Researcher: The target is a VRR-NUC domain-containing protein from Actinomycetes.

Target sequence: MVVVEEVTVVRAEEYAQMMAAGMSEDDFQRQVERLAESLGWKVYHTHDSRRSHRGWPDLVLGRRGRVLFRELKTMQGRTTPDQKKWLELLNAAGHDAAVWRPVQWFDRTIERELT

Starting minibinder sequence: SKEKKELLKDLYDFIEFLLDIIREVAEEEEEAEEDEDEEDEEDDREFRSSLFSTAFSFYSMKLSIMNQ

This is the structural model for those sequences.
Amino acid sequence: MVVVEEVTVVRAEEYAQMMAAGMSEDDFQRQVERLAESLGWKVYHTHDSRRSHRGWPDLVLGRRGRVLFRELKTMQGRTTPDQKKWLELLNAAGHDAAVWRPVQWFDRTIERELT
Amino acid sequence: SKEKKELLKDLYDFIEFLLDIIREVAEEEEEAEEDEDEEDEEDDREFRSSLFSTAFSFYSMKLSIMNQ
Repeated sequence: MVVVEEVTVVRAEEYAQMMAAGMSEDDFQRQVERLAESLGWKVYHTHDSRRSHRGWPDLVLGRRGRVLFRELKTMQGRTTPDQKKWLELLNAAGHDAAVWRPVQWFDRTIERELT
Repeated sequence: SKEKKELLKDLYDFIEFLLDIIREVAEEEEEAEEDEDEEDEEDDREFRSSLFSTAFSFYSMKLSIMNQ
């Protein structure tokens, strides 16, 4: 079929969205951490802090002088006002802070940011 | 004001969290000193330096807010 390749590309994007929509936060976090560590990043969870504070990004990642702050959300999860405040504070201070969602895992955006 | 005091507390707590990470990395380096090569030591030093710079920028922001 002449159009099989184009149909395959559209279905791959739809498939990535379907897989992303079903990915739990725990699964997403484990995949991100495993990839980051395999690429030489140190990964620290803000949840492990005894200071545990509302709205802090979930992860601090570091490699060769780069530090990333990342809030992990499911595809359905909403960024709270406190989370938005912290992302804005970090970016205003000149740091790299953003939200990651599972669609960025499946479309390889996260891999590219970590590479 | 109440909002100002809460922001200053939030900044203090986050700075202390970053310093906790720095101390943890330093402790890991001491435990692995015999087996760690030069590249691993340089990476850890760069990570600690970047986190310290991050903590310093938040400390400077905290001071600026306190002086308003």

Modeller: All structures and binding outcomes here are computational predictions, not measurements.

Researcher: The first variant is F58W, in the binder's second helix, where Phe58 rests against the target's Leu90. What happens?

Modeller: The modelled interface deteriorates, so the starting design remains the incumbent. The variant has no reliable bound position from which to read contacts. Tryptophan may be too bulky for the space beside Leu90.

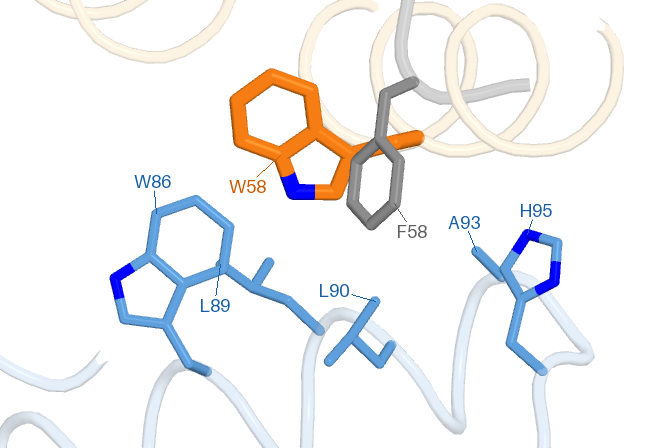
F58W laid onto the starting pose near target Trp86, Leu89 and Leu90, with the old side chain gray, the new one orange and target residues blue. The close-ups each come from a single predicted structure, whose polar contacts are dashed; the text goes by what most predictions agree on, which may be fewer bonds.

Researcher: What about D10E, in the first helix? Binder Asp10 hydrogen-bonds to target His53, touches Trp86 and forms a salt bridge with Lys85.

Modeller: This variant is predicted to bind more tightly and becomes the incumbent. Glu10 keeps the salt bridge and touches His53, whose hydrogen bond passes to binder Asp13. Binder Val25 also reaches target Lys42. The extra methylene may preserve the charge pairing while letting neighbours settle.

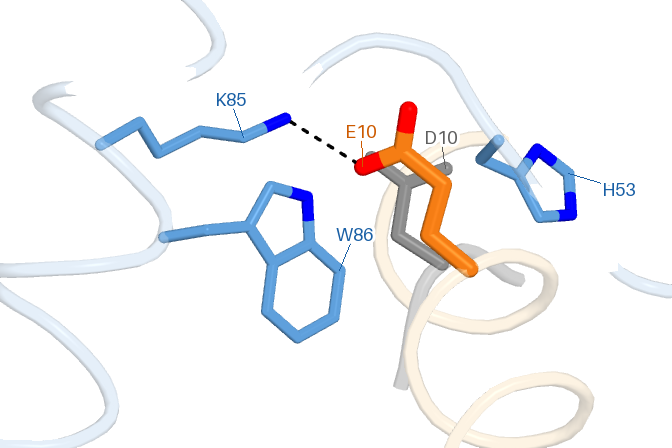
D10E beside target His53, Lys85 and Trp86.

Researcher: Next is L11M/F14N/E16K. Binder Leu11 grazes target Trp86, Phe14 sits among Trp56, Phe69, Trp86 and Leu90, and Glu16 pairs with Arg51.

Modeller: The modelled interface deteriorates sharply, with no dependable docking. Asparagine probably cannot replace a ring in that hydrophobic pocket, and lysine may repel Arg51, but their effects cannot be separated.

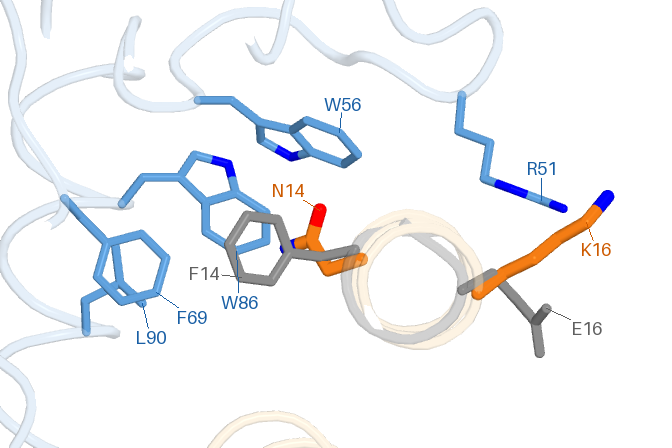
F14N and E16K laid onto the incumbent's pose, with target Arg51, Trp56, Phe69, Trp86 and Leu90.

Researcher: And F17S/S50M/F58M? Binder Phe17 covers target Thr46, Ser49, Trp56 and Val60, Ser50 hydrogen-bonds to the target's Gly65 backbone, and Phe58 meets target Leu90.

Modeller: It is predicted to bind far more weakly, and its placement is uncertain. Serine would leave the ring's patch uncovered, while methionine at 50 lacks the hydroxyl for hydrogen bonding. Either could contribute.

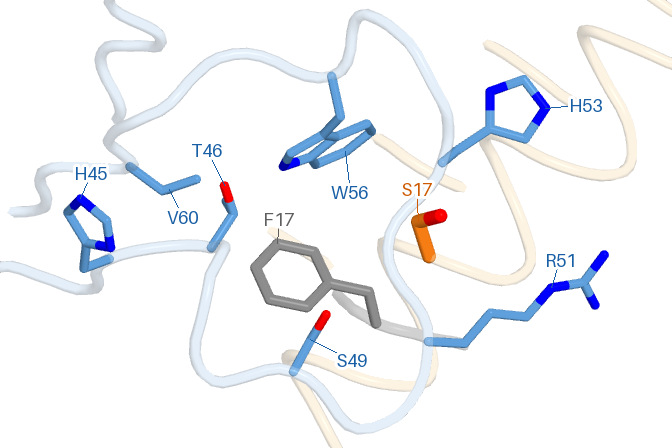
F17S among target Thr46, Ser49, Trp56 and Val60.

Researcher: How does D20N/E24W/E46S fare? The binder's Asp20 forms a salt bridge with target Arg51, its Glu24 brushes Tyr44, and its Glu46 lies against Arg64.

Modeller: Predicted binding is much weaker, and no trustworthy complex emerges. Removing these acids together may reduce attraction to the target's arginines, or tryptophan may crowd Tyr44; there are no contacts to decide it.

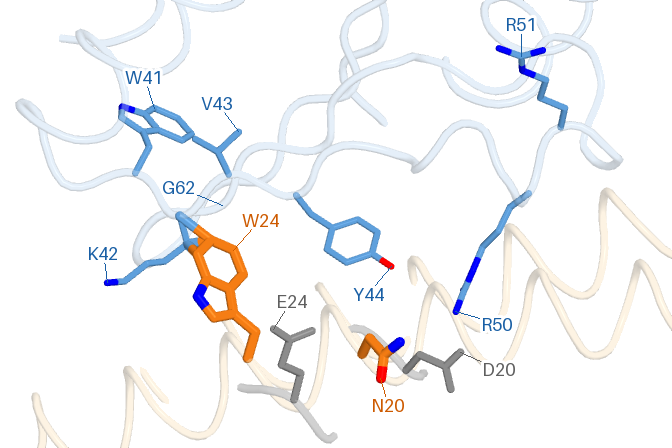
E24W and D20N near target Lys42, Tyr44 and Arg51.

Researcher: Consider E16Y/F17L/L51F. Binder Glu16 pairs with target Arg51, Phe17 covers the patch around target Trp56, and Leu51 touches target Val67.

Modeller: The modelled interface deteriorates badly, leaving the D10E design as incumbent. The binder finds no convincing placement. Leucine may underfill the space at 17, while the added rings may fit poorly at 16 and 51.

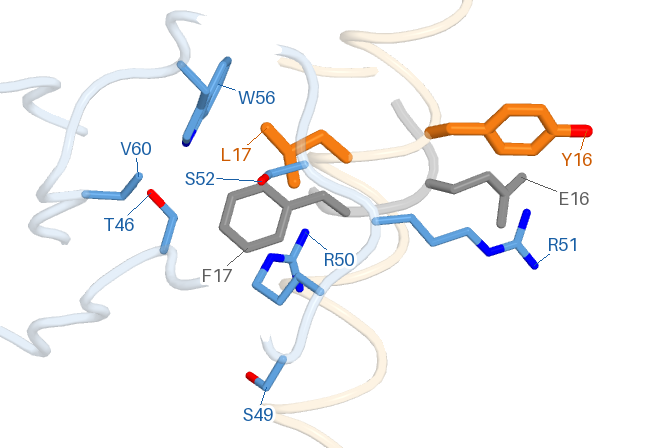
F17L and E16Y with target Thr46, Arg51, Trp56 and Val60.

Researcher: What of E16L/E24R/T54I? Binder Glu16 has its salt bridge to target Arg51, Glu24 skims target Tyr44, and Thr54 touches target Phe69 and hydrogen-bonds to His95.

Modeller: The modelled interface improves greatly, and all three replacements enter the incumbent. Leu16 lies against Arg51, Arg24 against Tyr44, and Ile54 against target Val67, Phe69 and His95. Binder Leu18 also reaches Phe69. Arg51 loses its salt bridges to binder positions 16 and 20, but also its proximity to the binder's like-charged Arg23. Better nonpolar packing plausibly outweighs the lost polar bonds, though no single replacement can take the credit.

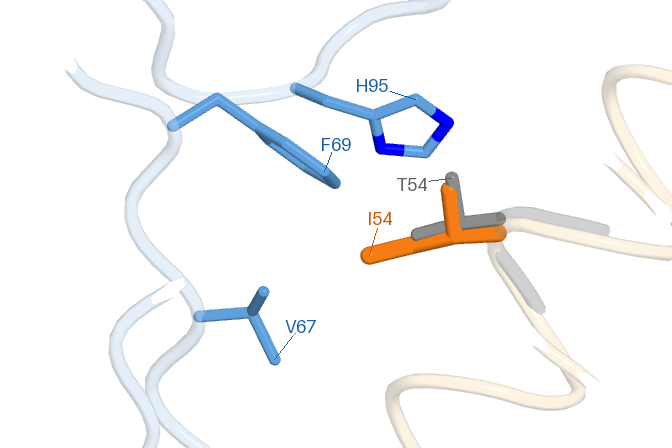
T54I beside target Val67, Phe69 and His95.

Researcher: Now F14I/I54Q/F58H. Binder Phe14 occupies the aromatic pocket, Ile54 has the contacts just described, and Phe58 touches target Trp86 and Leu90.

Modeller: This one is expected to bind far more weakly, and its bound arrangement is unresolved. Shrinking residue 14 while making 54 and 58 more polar probably undermines a continuous hydrophobic face.

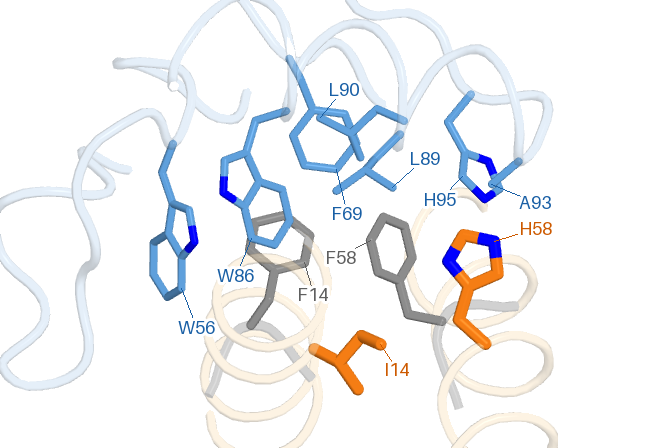
F14I and F58H laid onto the incumbent's pose, near target Trp56, Phe69, Trp86 and Leu90.

Researcher: What does L11A/F14L/L18F do? Binder Leu11 lightly contacts target Trp86, Phe14 fills the pocket beside it, and Leu18 meets target Phe69.

Modeller: The modelled interface deteriorates markedly. Ala11 makes no lasting contact. Leu14 touches target Trp56, Trp86 and Leu89, while Phe18 takes up Trp56, Phe69 and Leu90. Binder Asp13 loses its hydrogen bond to target His53. A ring one helical turn along apparently cannot substitute for Phe14, perhaps because the helix sits differently.

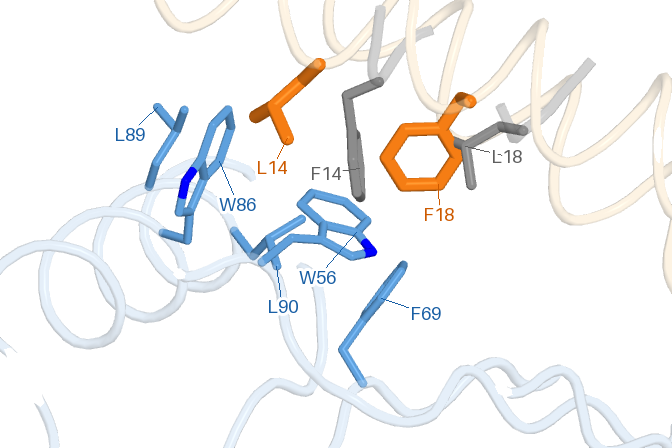
F14L and L18F among target Trp56, Phe69, Trp86, Leu89 and Leu90.

Researcher: And D13E/E39K/F58V? Binder Asp13 touches target Arg51 and Trp56 and hydrogen-bonds to His53. Binder Glu39 has no regular partner, and Phe58 rests on target Trp86 and Leu90.

Modeller: Much weaker binding is predicted. Glu13 bonds to target Ser52 instead, Lys39 approaches the positive target Arg64, and Val58 touches only target Leu89. A redirected hydrogen bond, repulsion and reduced packing could all contribute.

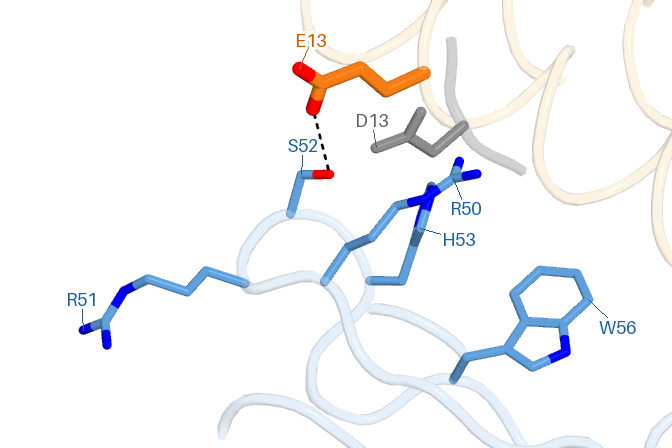
D13E near target Arg51, Ser52, His53 and Trp56.

Researcher: Next comes E6K/L11I/E33G. Neither binder Glu6 nor the loop residue Glu33 contacts the target consistently, and Leu11 just reaches target Trp86.

Modeller: The modelled interface improves, making this the incumbent. Ile11 still only grazes Trp86, Gly33 has no steady partner, and Lys6 sits near the like-charged target Lys85. Binder Glu10 gains a hydrogen bond to Trp86, which may help, but the replaced residues' own contacts do not explain the gain.

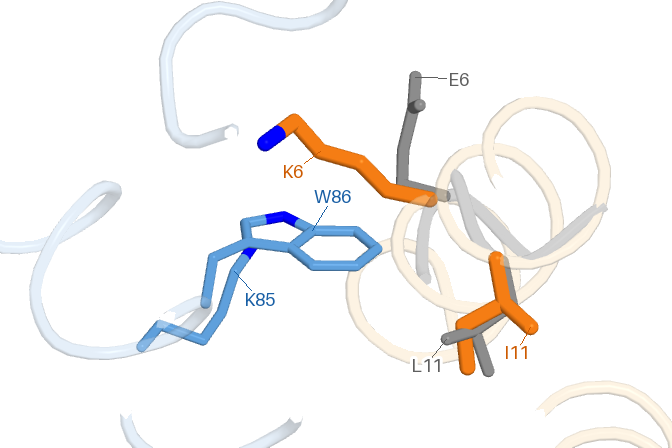
E6K and L11I beside target Lys85 and Trp86.

Researcher: What about E46L alone? Binder Glu46 lies against target Arg64.

Modeller: Predicted binding is essentially unchanged, so the incumbent stays. Leu46 keeps that contact, while binder Asp43 loses its hydrogen bond to the Arg64 backbone. The negative charge at 46 seems dispensable.

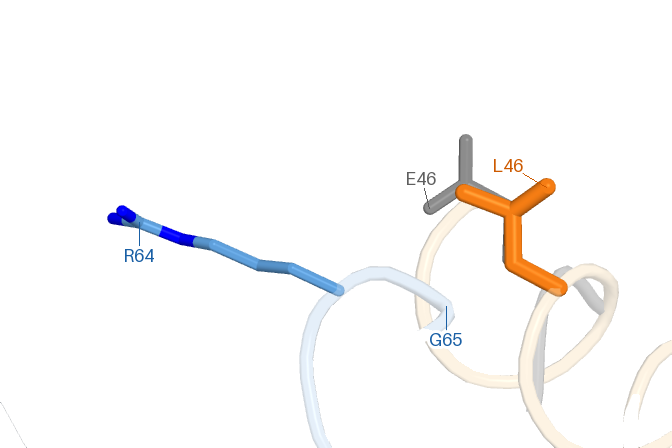
E46L next to target Arg64 and Gly65.

Researcher: And S60K? Binder Ser60, in the second helix, has no persistent target contact.

Modeller: The modelled interface holds about level, and the replacement is not kept. Lys60 finds no partner either, which probably explains the indifference.

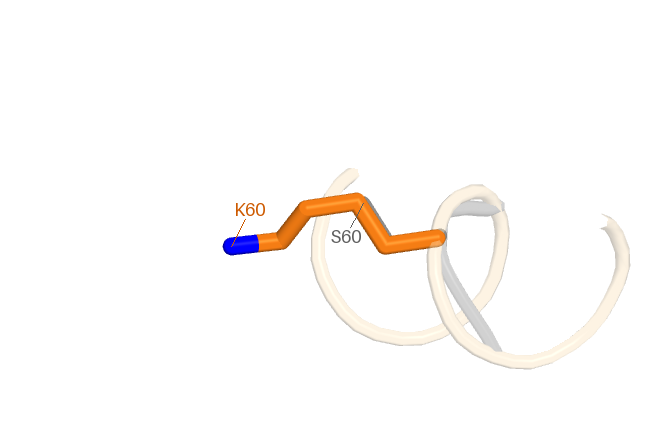
S60K, with no target residue close enough to draw.

Researcher: How about D13W/L16Q/D44Q? Binder Asp13 hydrogen-bonds to target His53, Leu16 leans on target Arg51, and Asp44 forms a salt bridge with target Lys42.

Modeller: The variant is predicted to bind more weakly. Trp13 touches target Arg51 and Trp56 but loses His53, Gln16 makes no stable contact, and Gln44 touches Lys42 without pairing charges. Binder Glu10 also loses its bond to target Trp86. Packing alone may not repay those lost polar interactions.

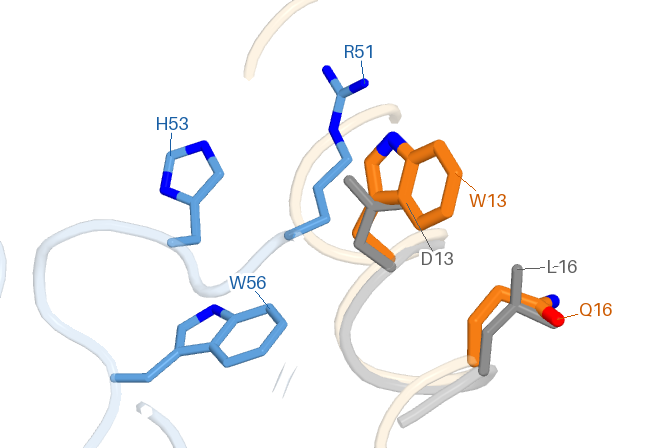
D13W and L16Q with target Arg51, His53 and Trp56.

Researcher: Take F17L/I21V/E28L. Binder Phe17 spans target Thr46, Ser49, Trp56 and Val60, Ile21 touches target Tyr44 and Val60, and Glu28 hydrogen-bonds to that tyrosine.

Modeller: The modelled interface deteriorates severely. Leu17 retains just Thr46 and Trp56, Val21 retains just Tyr44, and Leu28 scarcely reaches it. Both shortened side chains withdraw from Val60, so thinner packing and the missing hydrogen bond are likely causes.

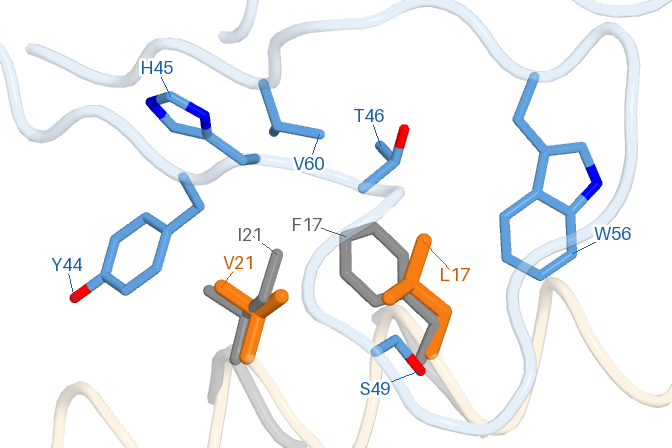
F17L and I21V near target Tyr44, Thr46, Trp56 and Val60.

Researcher: What happens with L16Q/F17M/R24K? Binder Leu16 contacts target Arg51, Phe17 spans that same patch, and Arg24 rests on target Tyr44.

Modeller: It is predicted to bind about as well as the incumbent, which stays. Gln16 and Lys24 keep those partners, and Met17 reaches target Thr46, Ser49 and Trp56. Binder Phe47 picks up target Val60, and target His53 bonds to binder Glu10 instead of Asp13. Long, flexible methionine may cover enough of the ring's footprint, at least in this combination.

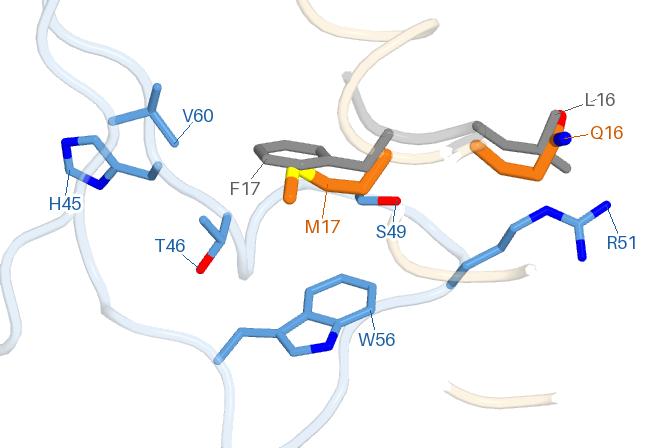
F17M and L16Q among target Thr46, Ser49, Arg51, Trp56 and Val60.

Researcher: And F14W/F17S/F47T? Binder Phe14 and Phe17 both meet target Trp56, while Phe47 lies across target Lys42, Tyr44, Gly62 and Val67.

Modeller: Predicted binding weakens greatly, with no credible docked structure. Small polar residues at 17 and 47 probably remove extensive packing, and tryptophan may overfill the pocket at 14, though its own effect is unknown.

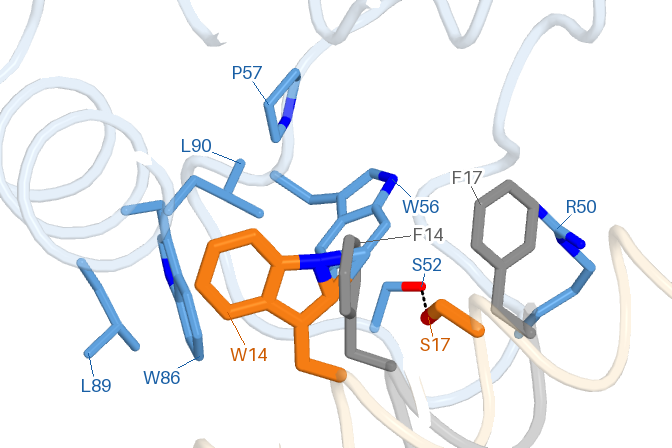
F14W and F17S near target Trp56, Trp86, Leu89 and Leu90.

Researcher: What about L16Q/V25I/S60P? Binder Leu16 touches target Arg51, Val25 meets target Lys42 and Tyr44, and Ser60 has no regular partner.

Modeller: The modelled interface deteriorates. Gln16 still touches Arg51, which regains its salt bridge with binder Asp20, but Ile25 loses Lys42. Pro60 makes no lasting contact, yet could disturb the second helix because proline lacks a backbone hydrogen-bond donor.

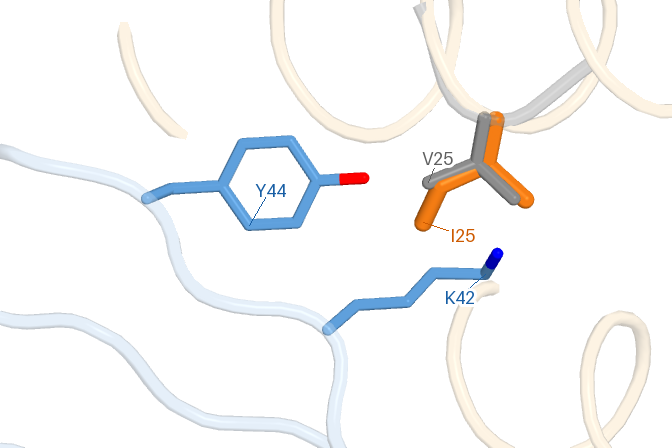
V25I beside target Lys42 and Tyr44.

Researcher: Which design comes out best overall?

Modeller: The incumbent carrying E6K/D10E/L11I/E16L/E24R/E33G/T54I. It is predicted to bind far more tightly than the start, with a confidently modelled interface.

Final sequence: SKEKKKLLKEIYDFILFLLDIIRRVAEEEEEAGEDEDEEDEEDDREFRSSLFSIAFSFYSMKLSIMNQ

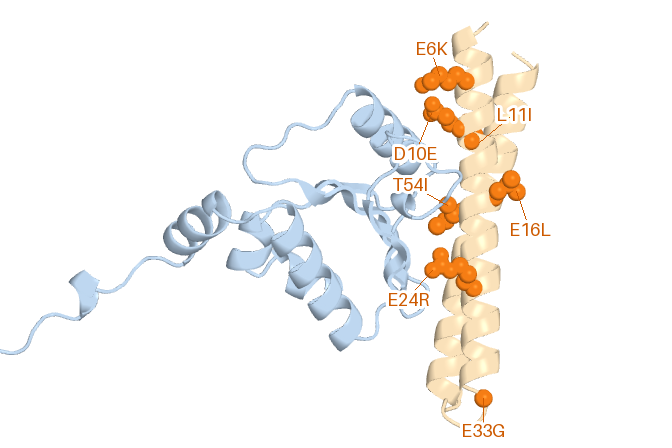
The final complex, with the target pale blue, the binder pale orange and side chains that differ from the start as orange spheres.

Researcher: What does this target want from a binder?

Modeller: The predictions favor a broad hydrophobic face across two helices, though most evidence comes from combined replacements. Binder Phe14 fills the pocket of target Trp56, Phe69, Trp86 and Leu90, supported by the binder's Leu18 and Phe58. Binder Phe17 and Ile21 cover target Val60, with methionine a possible alternative at 17. Binder Phe47, Leu51 and Ile54 gather around target Val67.

At the rim, they favor acids of suitable reach: binder Glu10 for target Lys85 and Trp86, Asp13 for target His53, and Asp44 for target Lys42. Binder Glu28 offers target Tyr44 a hydrogen bond, while arginine or lysine at 24 lies against it. Not every target arginine needs an opposing charge, since leucine serves at binder positions 16 and 46.

The predictions argue against small or polar side chains in place of the binder's phenylalanines, tryptophan at 58, stripping several rim acids at once, and possibly proline within a helix.